# Fitting a helical minibinder to a DUF951 protein

A surface that mixes charged side chains with exposed hydrophobic ones poses a chemical problem: a binder must cover the greasy parts without stranding polar groups away from water. This site, on a DUF951 domain-containing protein from the Terrabacteria group, presented a loop bearing lysine, glutamate, histidine and proline beside a strand rich in arginine and isoleucine.

Target sequence: MVLEINLGDVVRLKKEHPCGGYDWQVVRLGADIGIKCLKCERRIILARSVFERRVKRFVTRASE

Starting minibinder, 83 residues: GAALRAFAERYAARVFRRLGVDDPALVNMMANYLLKLMRNGGSVNDFFDWVEAEVADDPELARRARRVSRQGRREFRRLRRQQ

Predicted starting complex, target first:
């Protein structure tokens, strides 16, 4: 089952970002997923498979 | 202690120098994170996962990061067995 991911979604990851944050906003979609840490604003890119493994839950969904 | 902090600072600096990344704020954040992991008995694999994530959008840096991370994970495994 493919996980639905939309621009603007806010997710909590299982692993803490080095800044101490856990919550990220999806800012780029494609073969890879771009996310922005909501605590420190650093942006990273994860392969879609890696992103899906690390997501603990969706905190908010962008407009449905 | 102070010795562990100095190690974490020097180690993180070495990692990003080997990658060719000149981002002092990133290096400092990663050094503090490594120190936290080492003090709390956390997995240093998490440190290397984040090193790889921070440079993943540049294919050359990503390749270097995987190589550096493999070596670093082995080094820390040896150190833990010596405790």
């Amino acid at each position: 089952m493919v996980l639905e991911i939309n621009l603007g979604d806010v997710v909590r990851l299982k692993k803490e970002h080095p800044c101490g944050g856990y919550d990220w906003q999806v800012v780029r979609l494609g073969a890879d997923i771009g996310i922005k840490c909501l605590k420190c604003e650093r942006r990273i890119i994860l392969a879609r498979s890696v992103f899906e493994r690390r997501v603990k839950r969706f905190v908010t969904r962008a407009s449905e | 202690g102070a010795a562990l902090r100095a190690f974490a600072e020097r180690y993180a600096a070495r990692v990003f120098r080997r990658l060719g990344v000149d981002d002092p704020a990133l290096v400092n954040m990663m050094a503090n994170y490594l120190l936290k992991l080492m003090r709390n008995g956390g997995s240093v694999n998490d440190f290397f996962d984040w090193v790889e994530a921070e440079v993943a959008d540049d294919p050359e840096l990503a390749r270097r990061a995987r190589r550096v991370s493999r070596q670093g994970r082995r080094e820390f495994r040896r150190l833990r067995r010596q405790q």

In the starting model, the binder's second helix laid Met29, Met30 and Tyr33 against target Pro18, while its third helix brought Trp50 and Glu54 to the same target loop. Salt bridges linked the binder to target Lys15, Glu16 and Arg42.

Each mutant was made from the best design so far, called the template, and compared with it. All structures and effects described here were predicted by computer, and none was checked in the laboratory.

## 1. E54W

The E54W swap is expected to reduce affinity. Binder Glu54 had formed a hydrogen bond to target His17. Tryptophan instead lay against target His17, Pro18, Arg42 and Ile44, while binder Met29, Trp50 and Asp57 lost their packing against target Arg42, Glu16 and Ile45, respectively. The ring's added surface probably could not repay a missing hydrogen bond and disturbed neighbours. The starting design remained the template.

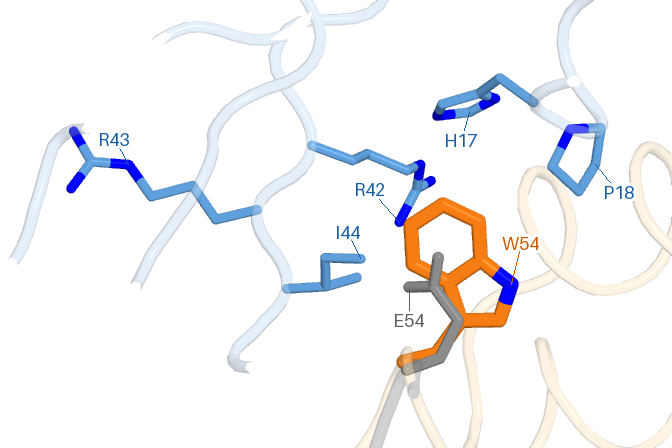
E54W beside target His17, Pro18, Arg42 and Ile44, with the old side chain in gray, the new one in orange and target residues in blue. These views use one predicted model apiece and draw its polar contacts as dashes; the description keeps to bonds found in a majority of the models.

## 2. A56S and D57L

Together, A56S and D57L are expected to enhance affinity. Both sat in the binder loop after the third helix. Ala56 had only grazed target Ile45, whereas serine rested against it and hydrogen-bonded to its backbone. Leucine kept the contact that binder Asp57 had made with target Ile45 and also reached target Arg43.

A small hydroxyl group can satisfy an exposed strand backbone, and leucine suits both isoleucine and the hydrocarbon stem of arginine. Either swap could have supplied the gain, and both entered the template.

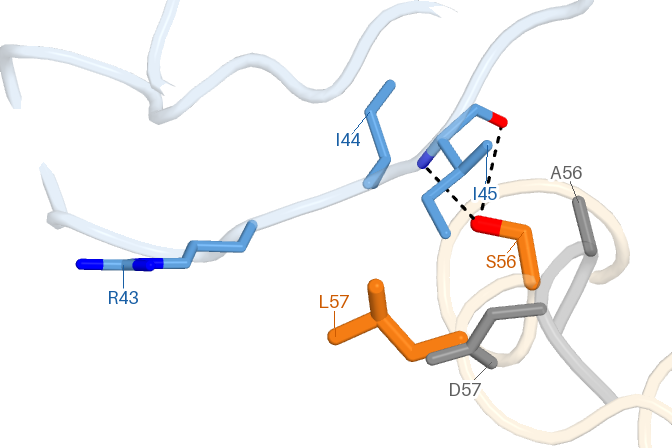
A56S and D57L alongside target Arg43, Ile44 and Ile45.

## 3. E54K

A large reduction in affinity is expected from E54K. The mutant could not be placed reliably on the target, so its contacts were unknown. Reversing the charge plausibly cost the hydrogen bond to target His17 and brought repulsion from nearby target Arg42. The swap was dropped.

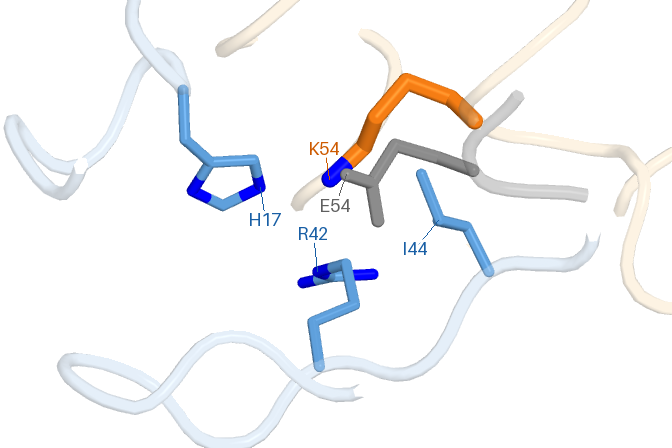
E54K with target His17, Arg42 and Ile44.

## 4. E54A and S56I

Combining E54A with S56I is expected to reduce affinity sharply. Binder Ala54 made no lasting contact in place of the bond to target His17. Binder Ile56 still lay against target Ile45 but had no hydroxyl for its backbone, and binder Leu57 lost touch with target Arg43. Each swap removed a hydrogen bond, so the damage could not be assigned to either alone. The template was kept.

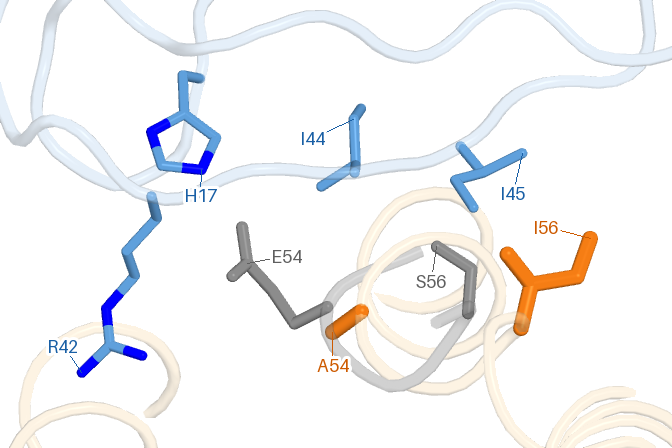
E54A and S56I near target His17, Arg42, Ile44 and Ile45.

## 5. Y33G and L57V

Affinity is expected to stay about the same with Y33G and L57V. Glycine in the second helix gave up most of tyrosine's contact with target Pro18, and valine in the loop held on to target Ile45 but not Arg43. Unless the swaps offset each other, neither the aromatic ring nor leucine's extra reach was essential. Neither swap was carried forward.

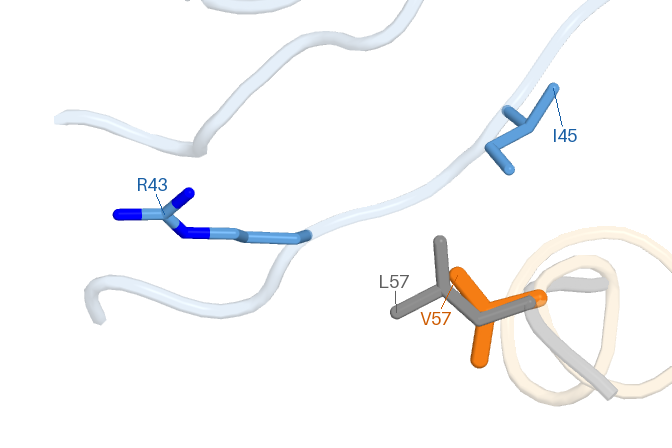
L57V next to target Arg43 and Ile45.

## 6. L26E, M30R and E54P

The mutant carrying L26E, M30R and E54P is expected to have greatly reduced affinity. No dependable arrangement of the complex emerged, leaving only chemical inference. Charges replaced the second-helix side chains that had covered target Arg42 and Pro18, while proline removed the partner of target His17 and may have distorted the third helix. The template stood.

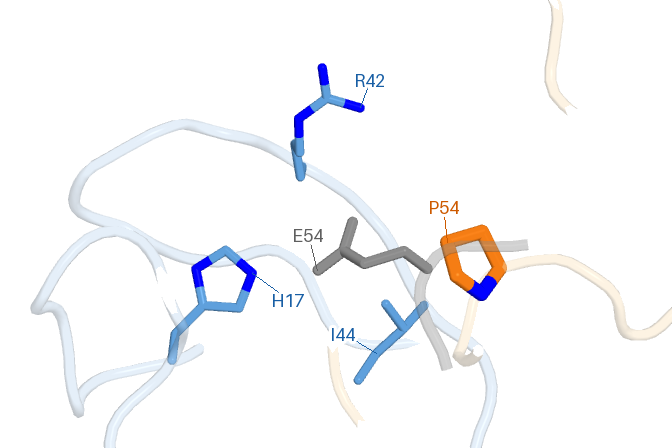
E54P, overlaid on the template's pose, with target His17, Arg42 and Ile44.

## 7. L26Y, D46N and E54S

L26Y, D46N and E54S are jointly expected to reduce affinity severely. Tyrosine met target Arg42, as leucine had. In the third helix, binder Asn46 stayed against target Lys15 but traded a salt bridge for a hydrogen bond. Binder Ser54 merely brushed target Ile44 and made no bond to target His17, which also lost its contact with binder Met29. Removing carboxylates from a positively charged neighbourhood was a plausible cause, though no swap was isolated. All were discarded.

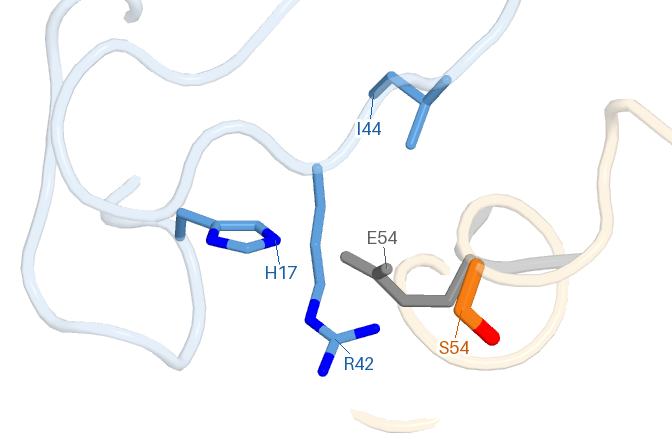
E54S among target His17, Arg42 and Ile44.

## 8. L26A

L26A is expected to leave affinity essentially unchanged. Binder Leu26, in the second helix, had leaned on target Arg42, which alanine scarcely reached. That packing apparently contributed little, a reminder that a visible contact need not be an important one. The template retained leucine.

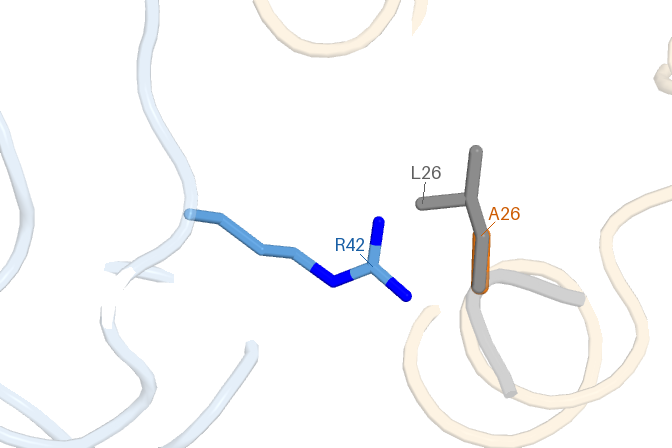
L26A opposite target Arg42.

## 9. M30H

Enhanced affinity is expected from M30H. Like methionine, histidine in the second helix sat against target Pro18, and its flat ring may have fitted the proline ring better. Elsewhere, binder Asp49 gained a salt bridge to target Arg54, and binder Glu54 settled against target Arg42, which lost its salt bridge to binder Asp23. The benefit could therefore have been local or spread across the interface. This mutant became the template.

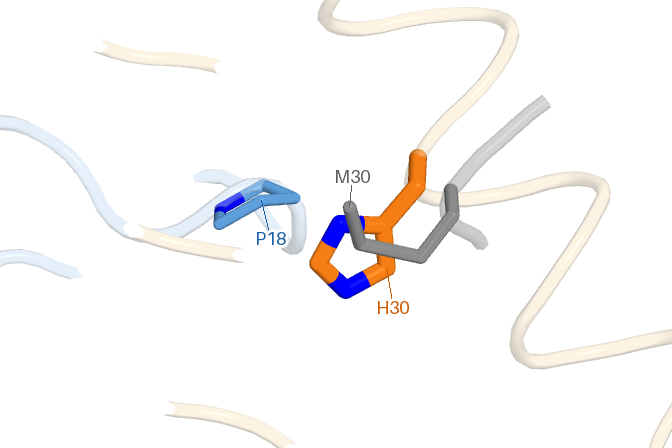
M30H beside target Pro18.

## 10. W50Q

On its own, W50Q is expected to reduce affinity greatly. From the third helix, binder Trp50 had spanned target Glu16, His17, Pro18 and Trp24 and hydrogen-bonded to the Glu16 backbone. Glutamine kept only the contact with target Pro18, and a new one between binder Tyr33 and target Glu16 did not compensate. The indole, a broad surface with its own hydrogen-bond donor, appeared to anchor the binder on this loop. It stayed in the template.

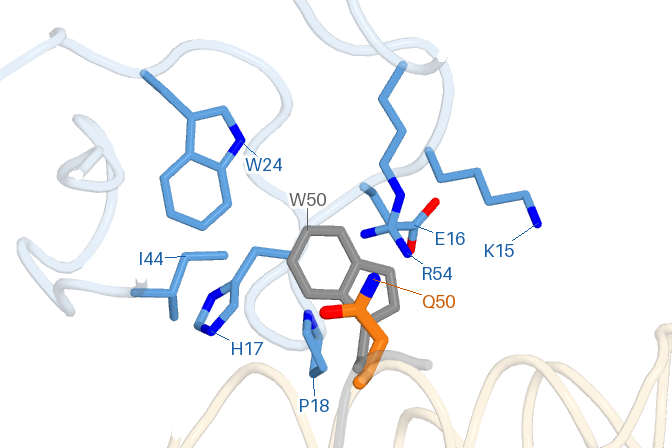
W50Q with target residues including Glu16, His17, Pro18 and Trp24.

## 11. Y11F, L19I and E54D

As a set, Y11F, L19I and E54D are expected to enhance affinity. Binder positions 11 and 19, in the first helix, had no persistent contact with the target before or after. Binder Asp54 kept the hydrogen bond to target His17 and now also nestled against that residue. It remained against target Arg42, exchanging glutamate's salt bridge for a hydrogen bond from its own backbone.

The shorter acid may have fitted more snugly, but the first-helix swaps could also have helped through the binder's fold. All three passed into the template.

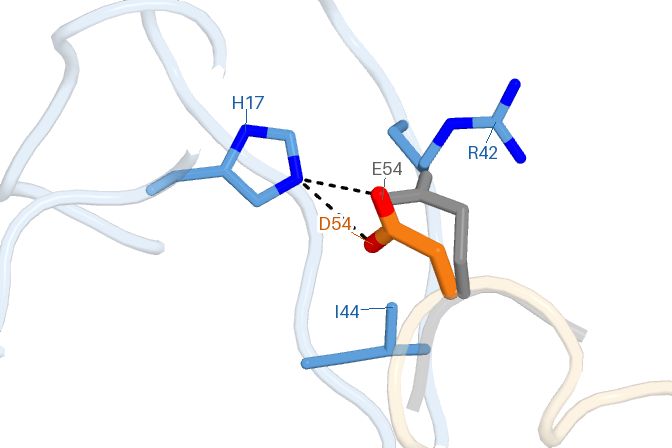
E54D with target His17, Arg42 and Ile44.

## 12. D23L

No appreciable change in affinity is expected from D23L. Binder Asp23, in the loop before the second helix, by now only skimmed target Arg42, and leucine found no stable partner. With the salt bridge already gone, there was probably little to lose. The template was left as it was.

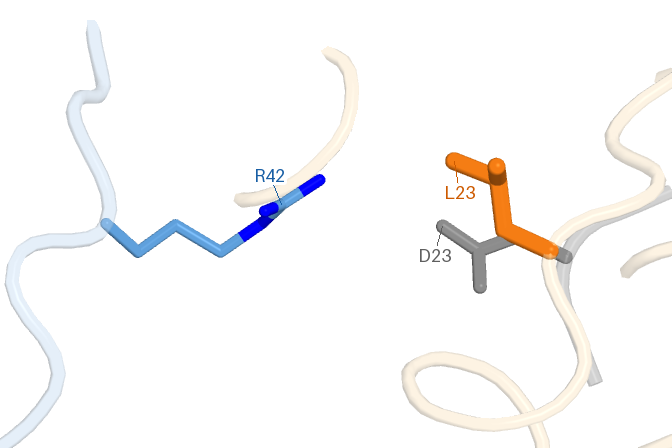
D23L near target Arg42.

## 13. Q71R

Q71R is expected to have little effect on affinity. Neither side chain engaged the target from this position in the fourth helix. A salt bridge between binder Asp49 and target Arg54, lost in mutant 11, reappeared without evident benefit, perhaps because exposed charges are already well served by water. The swap was not kept.

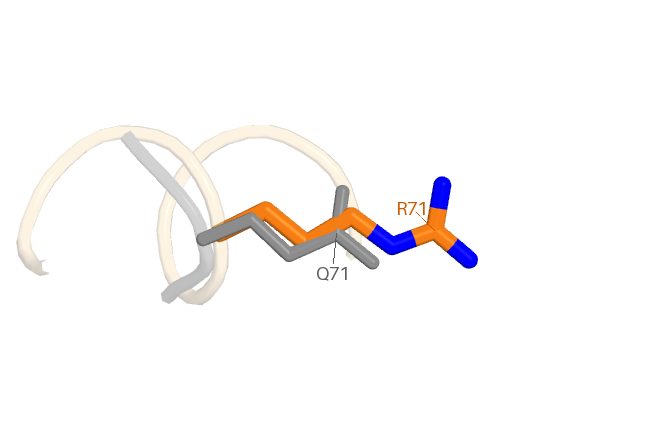
Q71R, with no target residue close enough to be drawn.

## 14. R17A, A53L and D54E

With R17A, A53L and D54E, affinity is expected to hold roughly level. Binder position 17, in the first helix, stayed out of the interface. In the third helix, leucine preserved alanine's contact with target Ile44 and extended to target Leu46. Binder Glu54 kept the bond to target His17 and regained its salt bridge to target Arg42, but gave up aspartate's backbone hydrogen bond. Both it and binder Met29 ceased to pack against target His17.

Gains and losses may have cancelled, or each may have been small. Either acid seemed workable at binder position 54, and the template did not change.

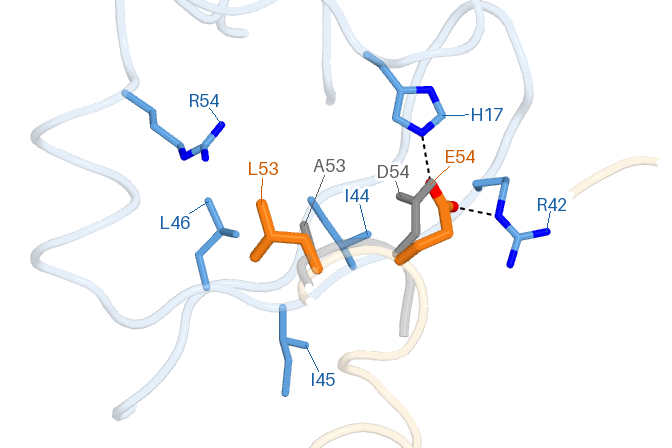
A53L and D54E with target residues including His17, Arg42, Ile44 and Leu46.

## 15. L26E, Y33Q and S56G

A steep reduction in affinity is expected for L26E, Y33Q and S56G combined. The modelled complex was too uncertain for contacts to explain it. Glycine could not supply serine's hydroxyl to target Ile45, and polar groups replaced the side chains facing target Arg42 and Pro18. Binder positions 26 and 33 had tolerated smaller residues, but burying a polar group can cost more than leaving a gap. The mutant was set aside.

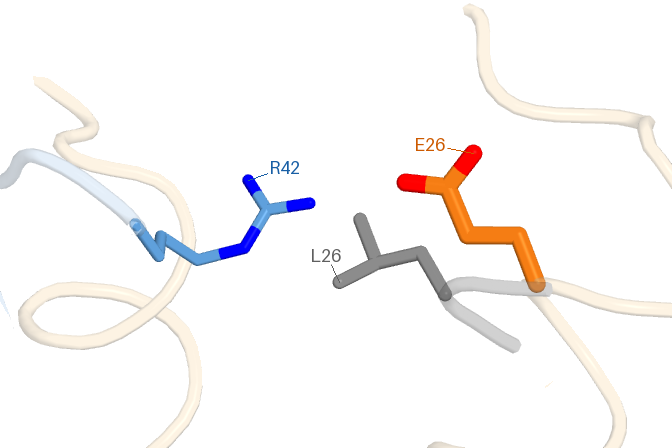
L26E, superimposed on the template's pose, beside target Arg42.

## 16. H30I and S56K

Pairing H30I with S56K is expected to reduce affinity strongly. Isoleucine still touched target Pro18, and lysine lay along target Ile45 without bonding to its backbone. Binder Asp54 lost its packing against target His17 and Arg42, along with its backbone hydrogen bond to the latter. Renewed contacts from binder Asp23 to target Arg42 and from binder Trp50 to target Ile44 did not offset this. The long lysine may have shifted the binder, although losing histidine could also have mattered. Neither swap was adopted.

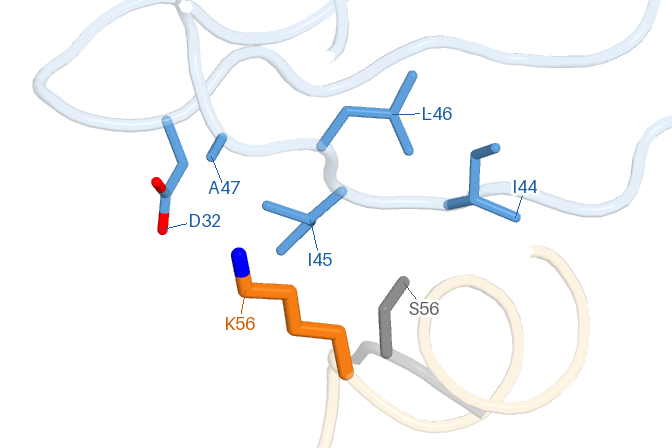
S56K near target Asp32, Ile44, Ile45, Leu46 and Ala47.

## 17. D46E, D49E and S56W

Affinity is expected to be much reduced by D46E, D49E and S56W. In the third helix, binder Glu46 lost aspartate's salt bridge to target Lys15, while binder Glu49 formed one with target Arg54. Binder Trp56 contacted target Ile45 but lacked the hydrogen bond to its backbone. Binder Trp50 also gained contact with target Ile44, as binder Met29 parted from target His17. Losing the links to target Lys15 and the Ile45 backbone may have outweighed the gains, and the template was retained.

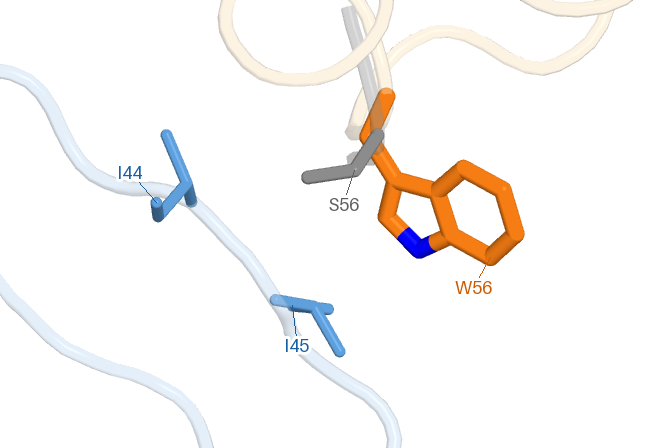
S56W beside target Ile44 and Ile45.

## What this target wants from a binder

The best design overall was mutant 11, which carried Y11F, L19I, M30H, E54D, A56S and D57L. Its interface was modelled with confidence, and these swaps together are expected to enhance affinity greatly over the start.

Final sequence: GAALRAFAERFAARVFRRIGVDDPALVNMHANYLLKLMRNGGSVNDFFDWVEADVSLDPELARRARRVSRQGRREFRRLRRQQ

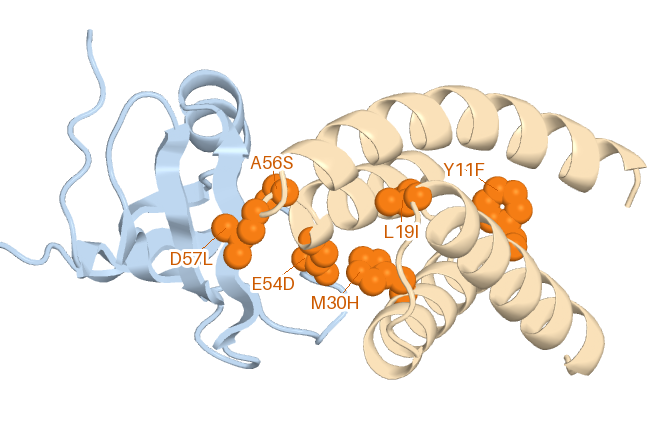
The final complex, with the target in pale blue, the binder in pale orange and side chains that differ from the start as orange spheres.

The predictions favored an interface built on binder Trp50, covering the target loop and bonding to its backbone, and on an acid at binder position 54, next to target His17 and Arg42. Aspartate or glutamate served there, whereas every mutant with another residue fared worse.

Along the target strand, they favored a small hydrogen-bonding serine at binder position 56, followed by an aliphatic residue such as leucine or valine. Every mutant that replaced this serine did far worse, although each carried other swaps too. Histidine was preferred at binder position 30, against target Pro18, and there was more tentative support for keeping binder Asp46 opposite target Lys15.

Binder positions 23 and 71 accepted the swaps tried, and positions 26 and 33 tolerated trimming. The predictions argued against removing the tryptophan, neutralizing or reversing the acid at position 54, and trading a well-placed hydrogen bond for bulk.